A glutamate stands out at this site on the DUF4224 domain-containing protein from Luteibacter: it sits on a helix among largely hydrophobic neighbours, and the starting nanobody met it with a serine, a phenylalanine and an arginine at once. All structures and binding effects described here came from computation, and none was measured.

Target sequence: MALFLTRDELVEISDRKQRAKVAAWLTANGYRFEIAADGWPRVLRAAVEAKLMPTSGKRTIQRKEPDFSAYGTSTKAA

Starting nanobody: QVQLVETGGGLVQAGGSLRLSCATSGFTYKLYYAGWYRQAPGKERELVASISAFGRPSYADSVKGRFTISRDNAKNTISLEMNSLKPDDTAVYYCNIRDAANPYRDNWGQGTQVTVSS

Folding the sequences together gives this model.
Amino acid sequence: MALFLTRDELVEISDRKQRAKVAAWLTANGYRFEIAADGWPRVLRAAVEAKLMPTSGKRTIQRKEPDFSAYGTSTKAA
Amino acid sequence: QVQLVETGGGLVQAGGSLRLSCATSGFTYKLYYAGWYRQAPGKERELVASISAFGRPSYADSVKGRFTISRDNAKNTISLEMNSLKPDDTAVYYCNIRDAANPYRDNWGQGTQVTVSS
Repeated sequence: MALFLTRDELVEISDRKQRAKVAAWLTANGYRFEIAADGWPRVLRAAVEAKLMPTSGKRTIQRKEPDFSAYGTSTKAA
Repeated sequence: QVQLVETGGGLVQAGGSLRLSCATSGFTYKLYYAGWYRQAPGKERELVASISAFGRPSYADSVKGRFTISRDNAKNTISLEMNSLKPDDTAVYYCNIRDAANPYRDNWGQGTQVTVSS
């Protein structure tokens, strides 16, 4: 199972083909990521799921917060 | 624009089955959270079933084993198959989508009434 979004998935959600533009899009839309050695962003699947989960006023589906510290993550400002 | 159209509600006898459908449009990507919620009169809206952006289903304890959420990307639909229905399942059922490509938007359908008689 892939821990990070694939390149195809990154291109798909951002509607961008270039890695720098993908990274800029991720920053603008509040996604945390780290830049890999090939220059492409690494985004955890768990971070995508956490961002999409409902946050208010009802029964909570139990989940665990993603832990980015084990993967050396950083957040770029736009 | 994301548009949601719910169908499949109605009146059914206890022990019966219904299949709710939520037609989705306005995006071409497969990375979205979808959920079915319900609200009975005088109660808060509650999450019944969900399917993660990566296809993983989850269910409220009250419906586990009886309800099945599924997603058909070829038909752009999210379905809730409801079996062994009980009067306590009576509610307005709502479809909800959160798209990874537009993560700040929360999209809801109009709701469909499900009534389970004893």

Numbering runs sequentially along each chain, without an antibody scheme. The glutamate is target Glu49, which faced the binder's CDR2. CDR1 reached both the target helix carrying Glu9, Glu12 and Ile13 and the stretch from Leu52 to Pro54, while CDR3 met target Ile13, Asn29, Tyr31 and Lys51 through Pro54. Each variant was built on and compared with the template, meaning the best design up to that point.

## Variant 1: F54Y

F54Y, in CDR2, was predicted to weaken binding. Binder Phe54 had rested against target Leu5, Arg45, Val48 and Glu49. Tyrosine adds only a hydroxyl, yet the variant could not be placed reliably on the target, so no new contacts explain the loss in this background.

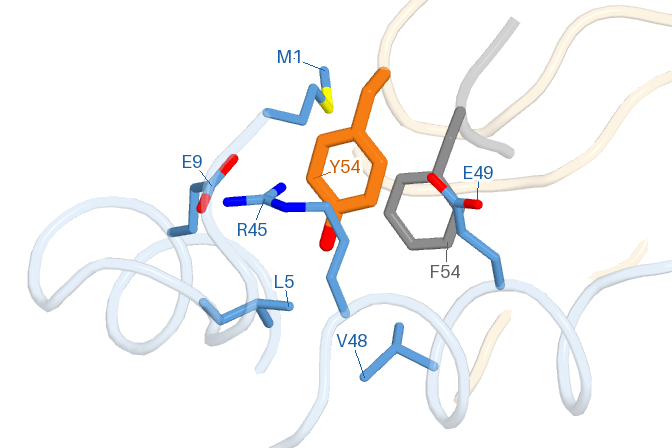
F54Y, with the old side chain in gray, the new one in orange, and target residues including Leu5, Arg45 and Glu49 in blue. Throughout, dashed lines are the polar contacts of just the one model drawn; only those that persist from model to model count as bonds in the text.

## Variant 2: R56K

The CDR2 edit R56K was computed to be unfavorable. Binder Arg56 had formed a salt bridge with target Glu49, and the lysine variant had no dependable pose. Since the charge was preserved, arginine's reach or its forked hydrogen-bonding group may have mattered.

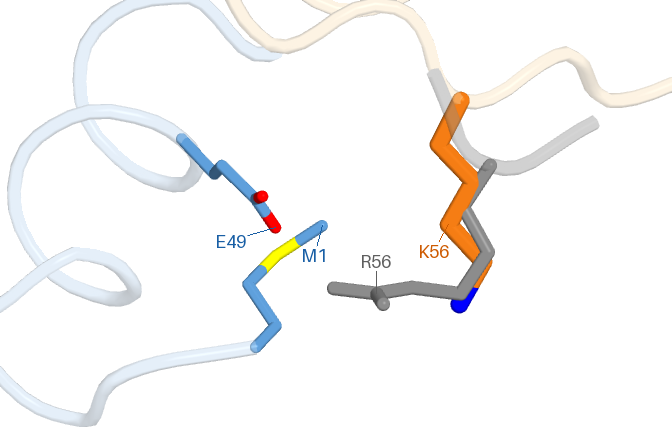
R56K beside target Met1 and Glu49.

## Variant 3: R56P

With R56P, the nanobody was predicted to bind more weakly. Proline cannot replace the salt bridge to target Glu49, and it also constrains the backbone. Either could have contributed, but the modelled complex was too uncertain to tell.

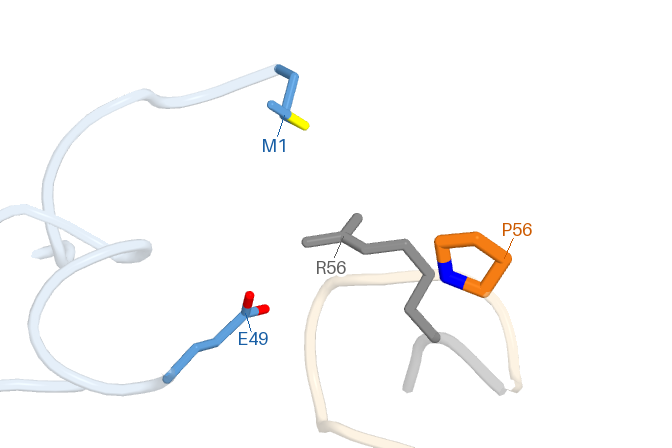
R56P laid onto the earlier design's pose, with target Met1 and Glu49.

## Variant 4: S50T

The predicted effect of S50T was negative. Binder Ser50, in CDR2, had made no persistent contact with the target, and the variant's placement was uncertain. The contacts offer no explanation, and the starting design remained the template.

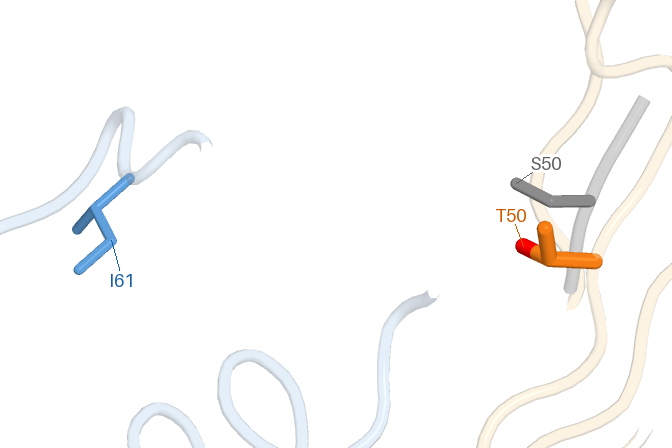
S50T with target Ile61.

## Variant 5: T28R+Y29S

T28R+Y29S, in CDR1, was predicted to strengthen binding greatly. Binder Thr28 had only grazed target Glu12, whereas Arg28 hydrogen-bonded to the backbone of target Ile13. Binder Ser29 lay against Glu12 as the tyrosine had, and the pose shifted.

Arginine is a long hydrogen-bond donor, plausibly well suited to exposed carbonyls near the end of an acidic helix. The smaller serine may also have let the loop settle differently, so the credit belongs to the pair. Both edits entered the template.

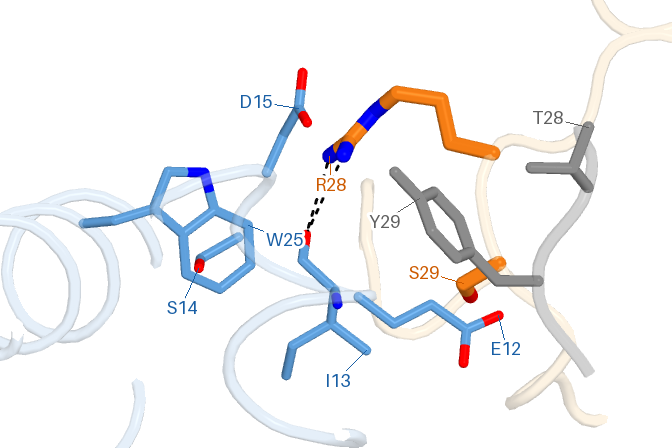
T28R+Y29S near target Glu12, Ile13 and Asp15, with the old binder laid onto the new pose.

## Variant 6: R105Y+N107D

The CDR3 pair R105Y+N107D was predicted to be neutral. Neither position had held a steady contact before. Now binder Asp107 formed a salt bridge with target Arg63, which binder Tyr105 brushed. In the shifted pose, binder Arg45, Phe54 and Tyr94 also met target Phe68, Met1 and Pro66, respectively. This broader footprint brought no computed advantage, and the pair was dropped.

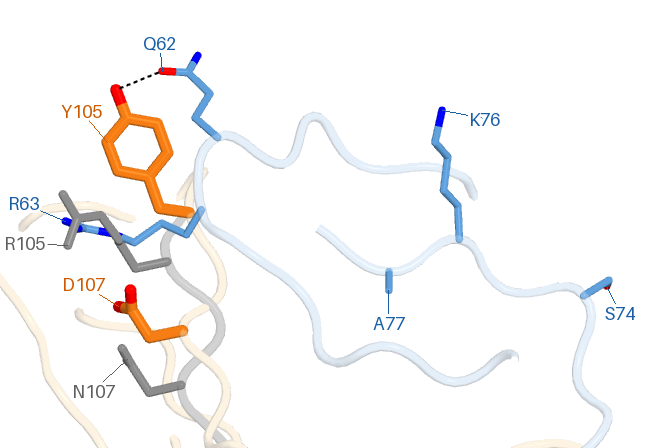
R105Y+N107D with target residues including Gln62 and Arg63.

## Variant 7: F54Y

On the template carrying T28R+Y29S, F54Y left predicted binding essentially unchanged. Binder Tyr54 hydrogen-bonded to target Arg45, reached Met1 and stayed against Glu49, but gave up Leu5 and Val48. As the pose moved, CDR1 gained contacts with target Leu5 and Asp15 and exchanged one hydrogen bond to Glu12 for another, while binder Ser52 lost its hold on Glu49. Gains and losses may have cancelled, and the template stayed as it was.

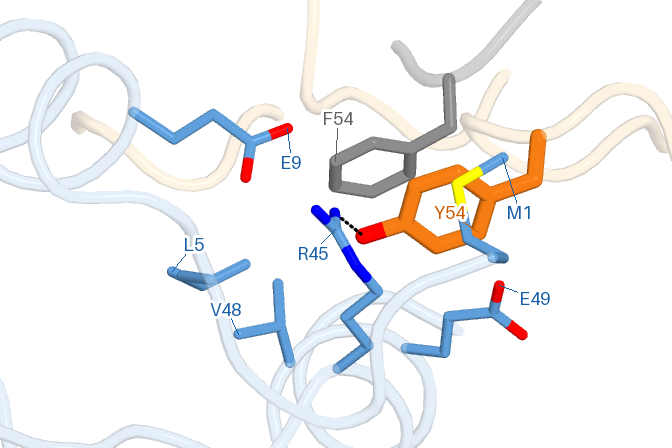
F54Y among target Met1, Leu5, Arg45, Val48 and Glu49.

## Variant 8: A53P

A53P, in CDR2, was predicted to be beneficial. Binder Ala53 had skimmed target Leu52, and the proline made only glancing contact with Leu52 and Glu49. The larger changes came elsewhere as the pose adjusted: binder Arg28 settled against target Asp15, binder Tyr33 against target Glu49, and framework Leu47 against target Pro54. The backbone of binder Lys30 lost its hydrogen bond to target Glu12.

Proline restricts the backbone, so it probably helped by shaping the loop and the nanobody's approach. The edit was carried forward.

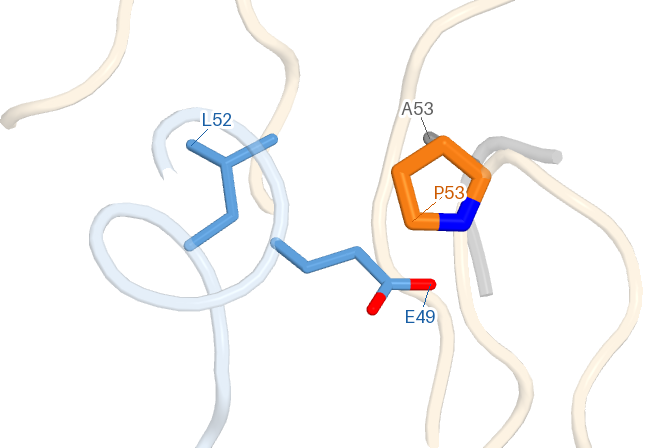
A53P next to target Glu49 and Leu52.

## Variant 9: S52A

S52A made no appreciable difference to computed binding and was not kept. Binder Ser52, in CDR2, had hydrogen-bonded to target Glu49, while alanine leaned on target Met53 instead. Binder Pro53 sat more firmly against target Glu49 and Leu52, and binder Lys30 regained its backbone bond, but binder Tyr33, Leu47 and Ala100 each lost a contact. The serine's hydrogen bond therefore looked replaceable.

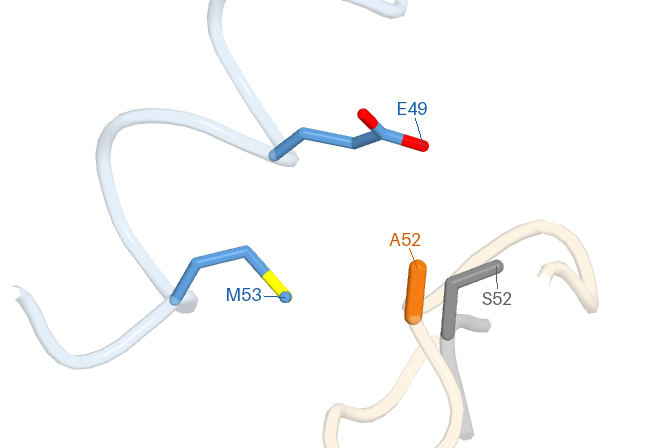
S52A with target Glu49 and Met53, the old binder laid onto the new pose.

## Variant 10: S29R

S29R, in CDR1, was predicted to be deleterious. Where binder Ser29 had simply rested on target Glu12, the arginine bonded to that residue's backbone and formed a salt bridge with target Asp15. Binder Lys30 also engaged Glu12. However, binder Arg28 lost its bonds to the backbone of target Glu12 and Ile13, along with its contact with Asp15. The adjacent arginines apparently competed for one patch, which position 28 served better.

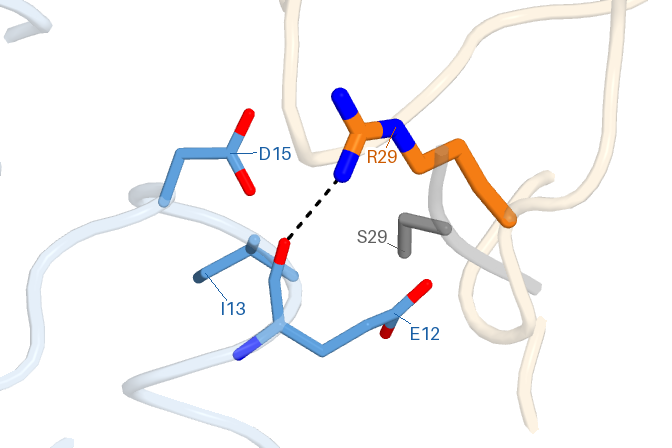
S29R facing target Glu12, Ile13 and Asp15.

## Variant 11: Y33H

The Y33H variant was predicted to bind far more weakly. Binder Tyr33, in CDR1, had spanned target Glu49, Leu52, Met53 and Pro54, and histidine retained only Leu52 and Pro54. The contacts of binder Arg28 with target Asp15 and binder Leu47 with target Pro54 also disappeared. A smaller, more polar ring seems a poor cover for this mostly hydrophobic stretch.

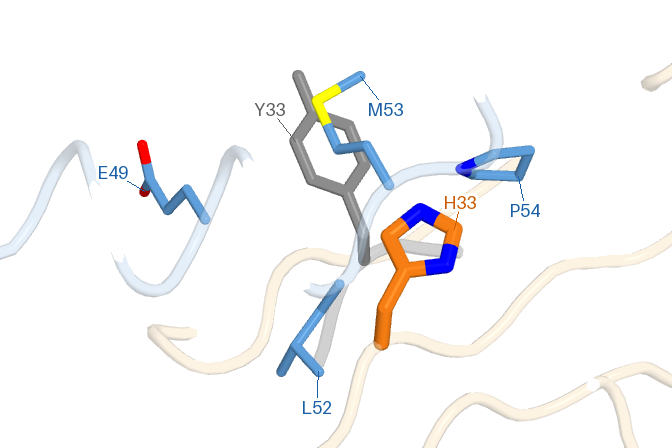
Y33H with target Glu49, Leu52, Met53 and Pro54.

## Variant 12: R98Y

In CDR3, R98Y was computed to be strongly unfavorable. Binder Arg98 had lain against target Leu52, and no trustworthy pose emerged with tyrosine. A rigid ring may not fit where the flexible arginine chain did, though losing the charge could also matter.

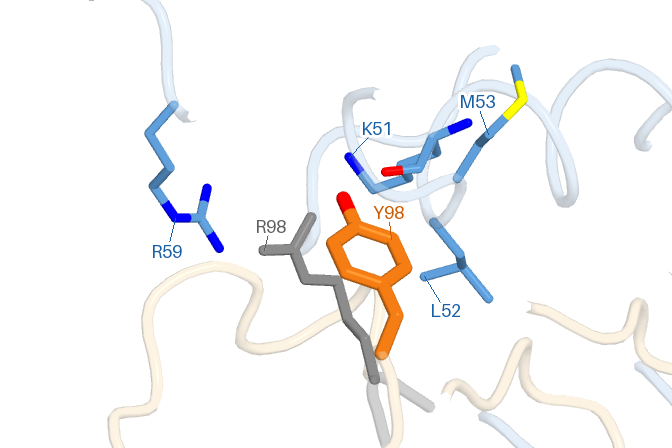
R98Y laid onto the earlier design's pose, near target Lys51, Leu52 and Met53.

## Variant 13: R56W+D106P

Together, R56W+D106P had a negative predicted effect. Binder Trp56 only brushed target Glu49, where arginine had made a salt bridge, and binder Ala100 came away from target Ile13. Position 106, in CDR3, had no stable target contact as either residue. The missing salt bridge is a plausible cause, consistent with the other replacements of Arg56, but the proline could have disturbed CDR3 as well.

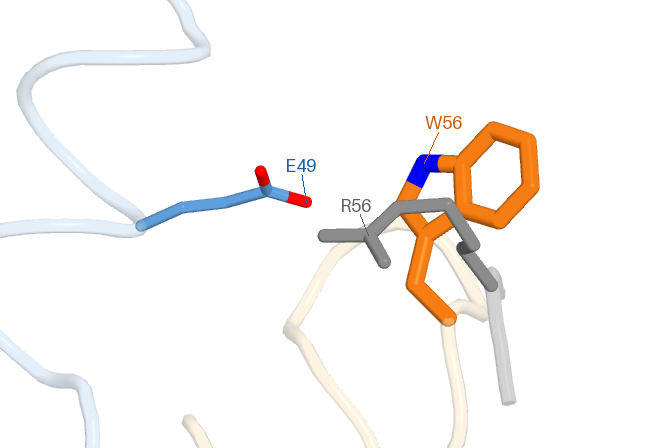
R56W beside target Glu49.

## Variant 14: F54Y

Made on the template that now included A53P, F54Y was predicted to strengthen binding. Binder Phe54 had contacted target Met1, Leu5, Arg45 and Glu49. Tyrosine kept Met1 and Arg45 and added a hydrogen bond to the Arg45 backbone, while binder Ser52 lost its hydrogen bond to Glu49.

This same edit had been computed as unfavorable on the starting design and neutral after T28R+Y29S. Only A53P separated this background from the neutral one, which suggests that the proline positioned the loop to make better use of the hydroxyl. F54Y joined the template.

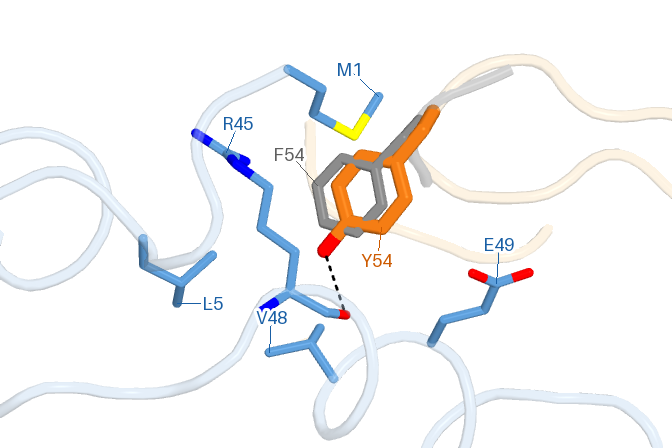
F54Y with target Met1, Leu5, Arg45 and Glu49.

## Variant 15: R28T+P103A

R28T+P103A was predicted to weaken binding severely. Binder Arg28 had bonded to the backbone of target Glu12 and Ile13 and rested on Asp15, while binder Pro103, in CDR3, had nestled against target Tyr31 and Lys51. The variant could not be positioned with any certainty. Shortening both side chains probably removed support at separate parts of the site, but their shares of the loss cannot be separated.

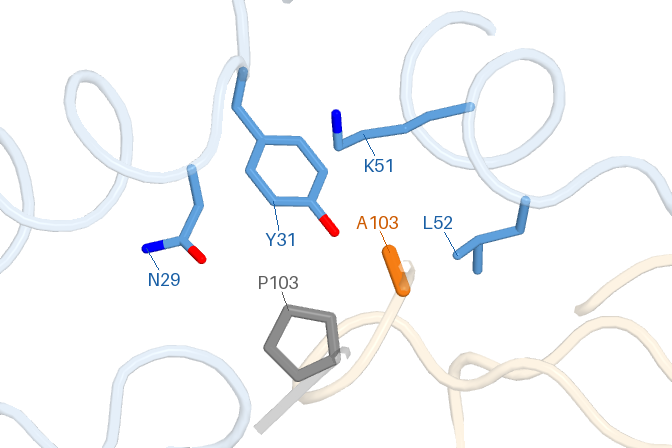
P103A near target Asn29, Tyr31, Lys51 and Leu52.

## Variant 16: R105K

The predicted effect of R105K was negligible, and the template was retained. Neither arginine nor lysine at this CDR3 position engaged the target consistently, so a swap that preserved the charge presumably had little to disturb.

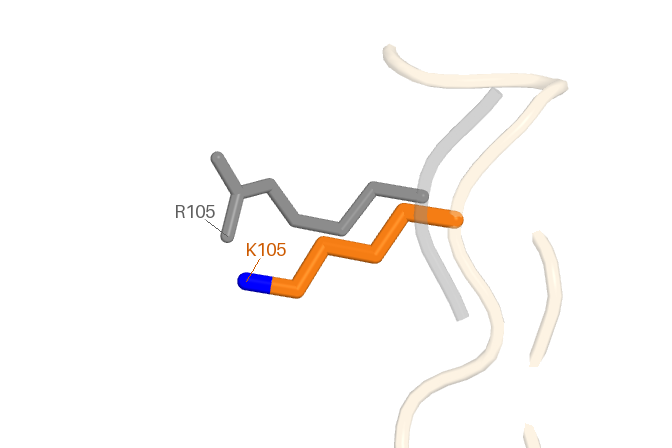
R105K, with no target residue close enough to be drawn.

## Variant 17: K30S

K30S, in CDR1, was computed to be neutral and was not adopted. Binder Lys30 had no lasting target contact in this template, and serine made none either, although the pose moved. The lysine's length and charge appeared dispensable.

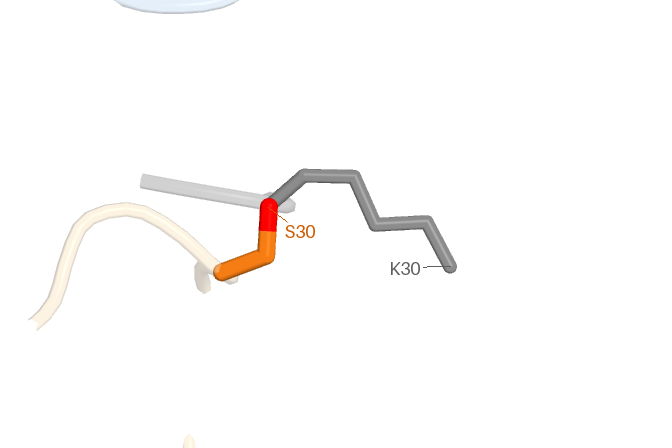
K30S, with no target residue near enough to appear.

## Variant 18: Y32F+Y104D

With Y32F+Y104D, the nanobody was predicted to bind about as tightly as the template. Binder position 32, in CDR1, grazed target Leu52 with either ring. In CDR3, Tyr104 had lain against target Asn29 and Lys51, hydrogen-bonding to Lys51 and to the Asn29 backbone, whereas aspartate scarcely reached Lys51. The contacts do not explain why so much could be lost at no predicted cost. Neither edit was kept.

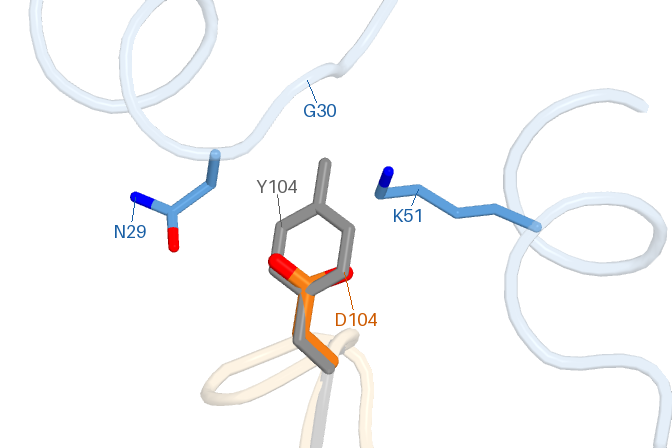
Y104D with target Asn29, Gly30 and Lys51.

## Variant 19: L31Y

L31Y was predicted to be highly deleterious. Binder Leu31, in CDR1, had fitted against target Leu5, Glu9 and Ile13, and the tyrosine variant gave no reliable complex. The likeliest reading is that this spot accommodates a compact aliphatic side chain better than a long ring with a polar tip.

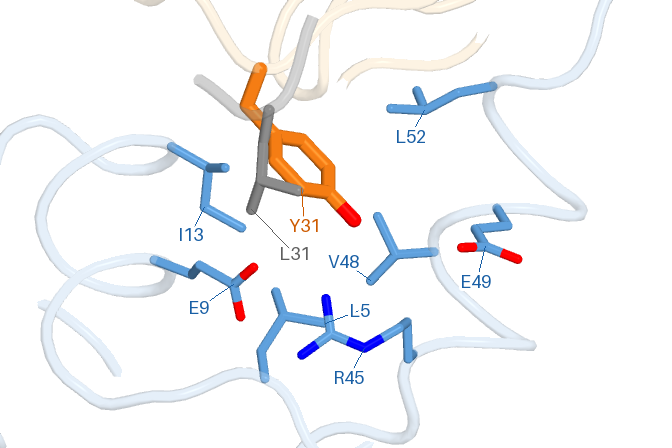
L31Y among target residues including Leu5, Glu9, Ile13 and Leu52.

## The resulting design

The best design overall was variant 14, carrying T28R+Y29S+A53P+F54Y. It was predicted to bind far more tightly than the starting nanobody, and its interface was modelled with confidence.

Final sequence: QVQLVETGGGLVQAGGSLRLSCATSGFRSKLYYAGWYRQAPGKERELVASISPYGRPSYADSVKGRFTISRDNAKNTISLEMNSLKPDDTAVYYCNIRDAANPYRDNWGQGTQVTVSS

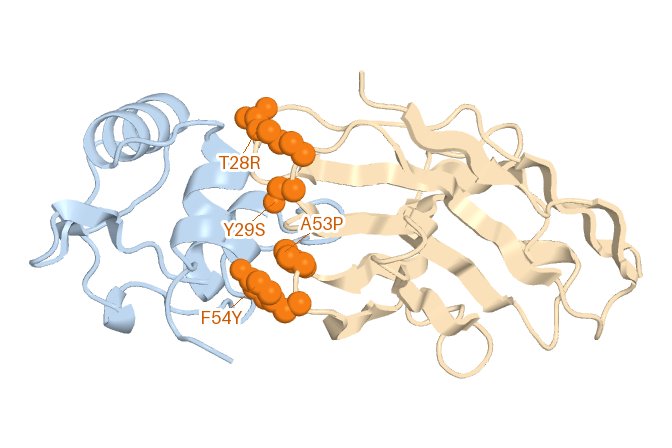
The whole final complex, with the target in pale blue, the binder in pale orange, and side chains that differ from the start as orange spheres.

## What this target wants

In CDR1, the predictions favor arginine at binder position 28, reaching the backbone of target Glu12 and Ile13, paired with a small neighbour such as Ser29. They also favor a compact hydrophobic Leu31 against target Leu5 and Ile13, and a broad Tyr33 ring across target Glu49 and Leu52 through Pro54.

In CDR2, the preferred arrangement is Arg56 paired with target Glu49, proline at 53 and, with that proline present, Tyr54 bonding to the backbone of target Arg45. In CDR3, the predictions support keeping Arg98 against target Leu52. Binder Pro103, against target Tyr31 and Lys51, is also prudent to keep, although it was never changed alone.

The edits tried at binder positions 30, 32, 52, 104, 105 and 107 made little predicted difference, even when they added a salt bridge or removed hydrogen bonds. The predictions argue against tyrosine at 31 or 98, histidine at 33, threonine at 50, replacing Arg56 even with lysine, and placing a second arginine at 29, where it appears to displace the first.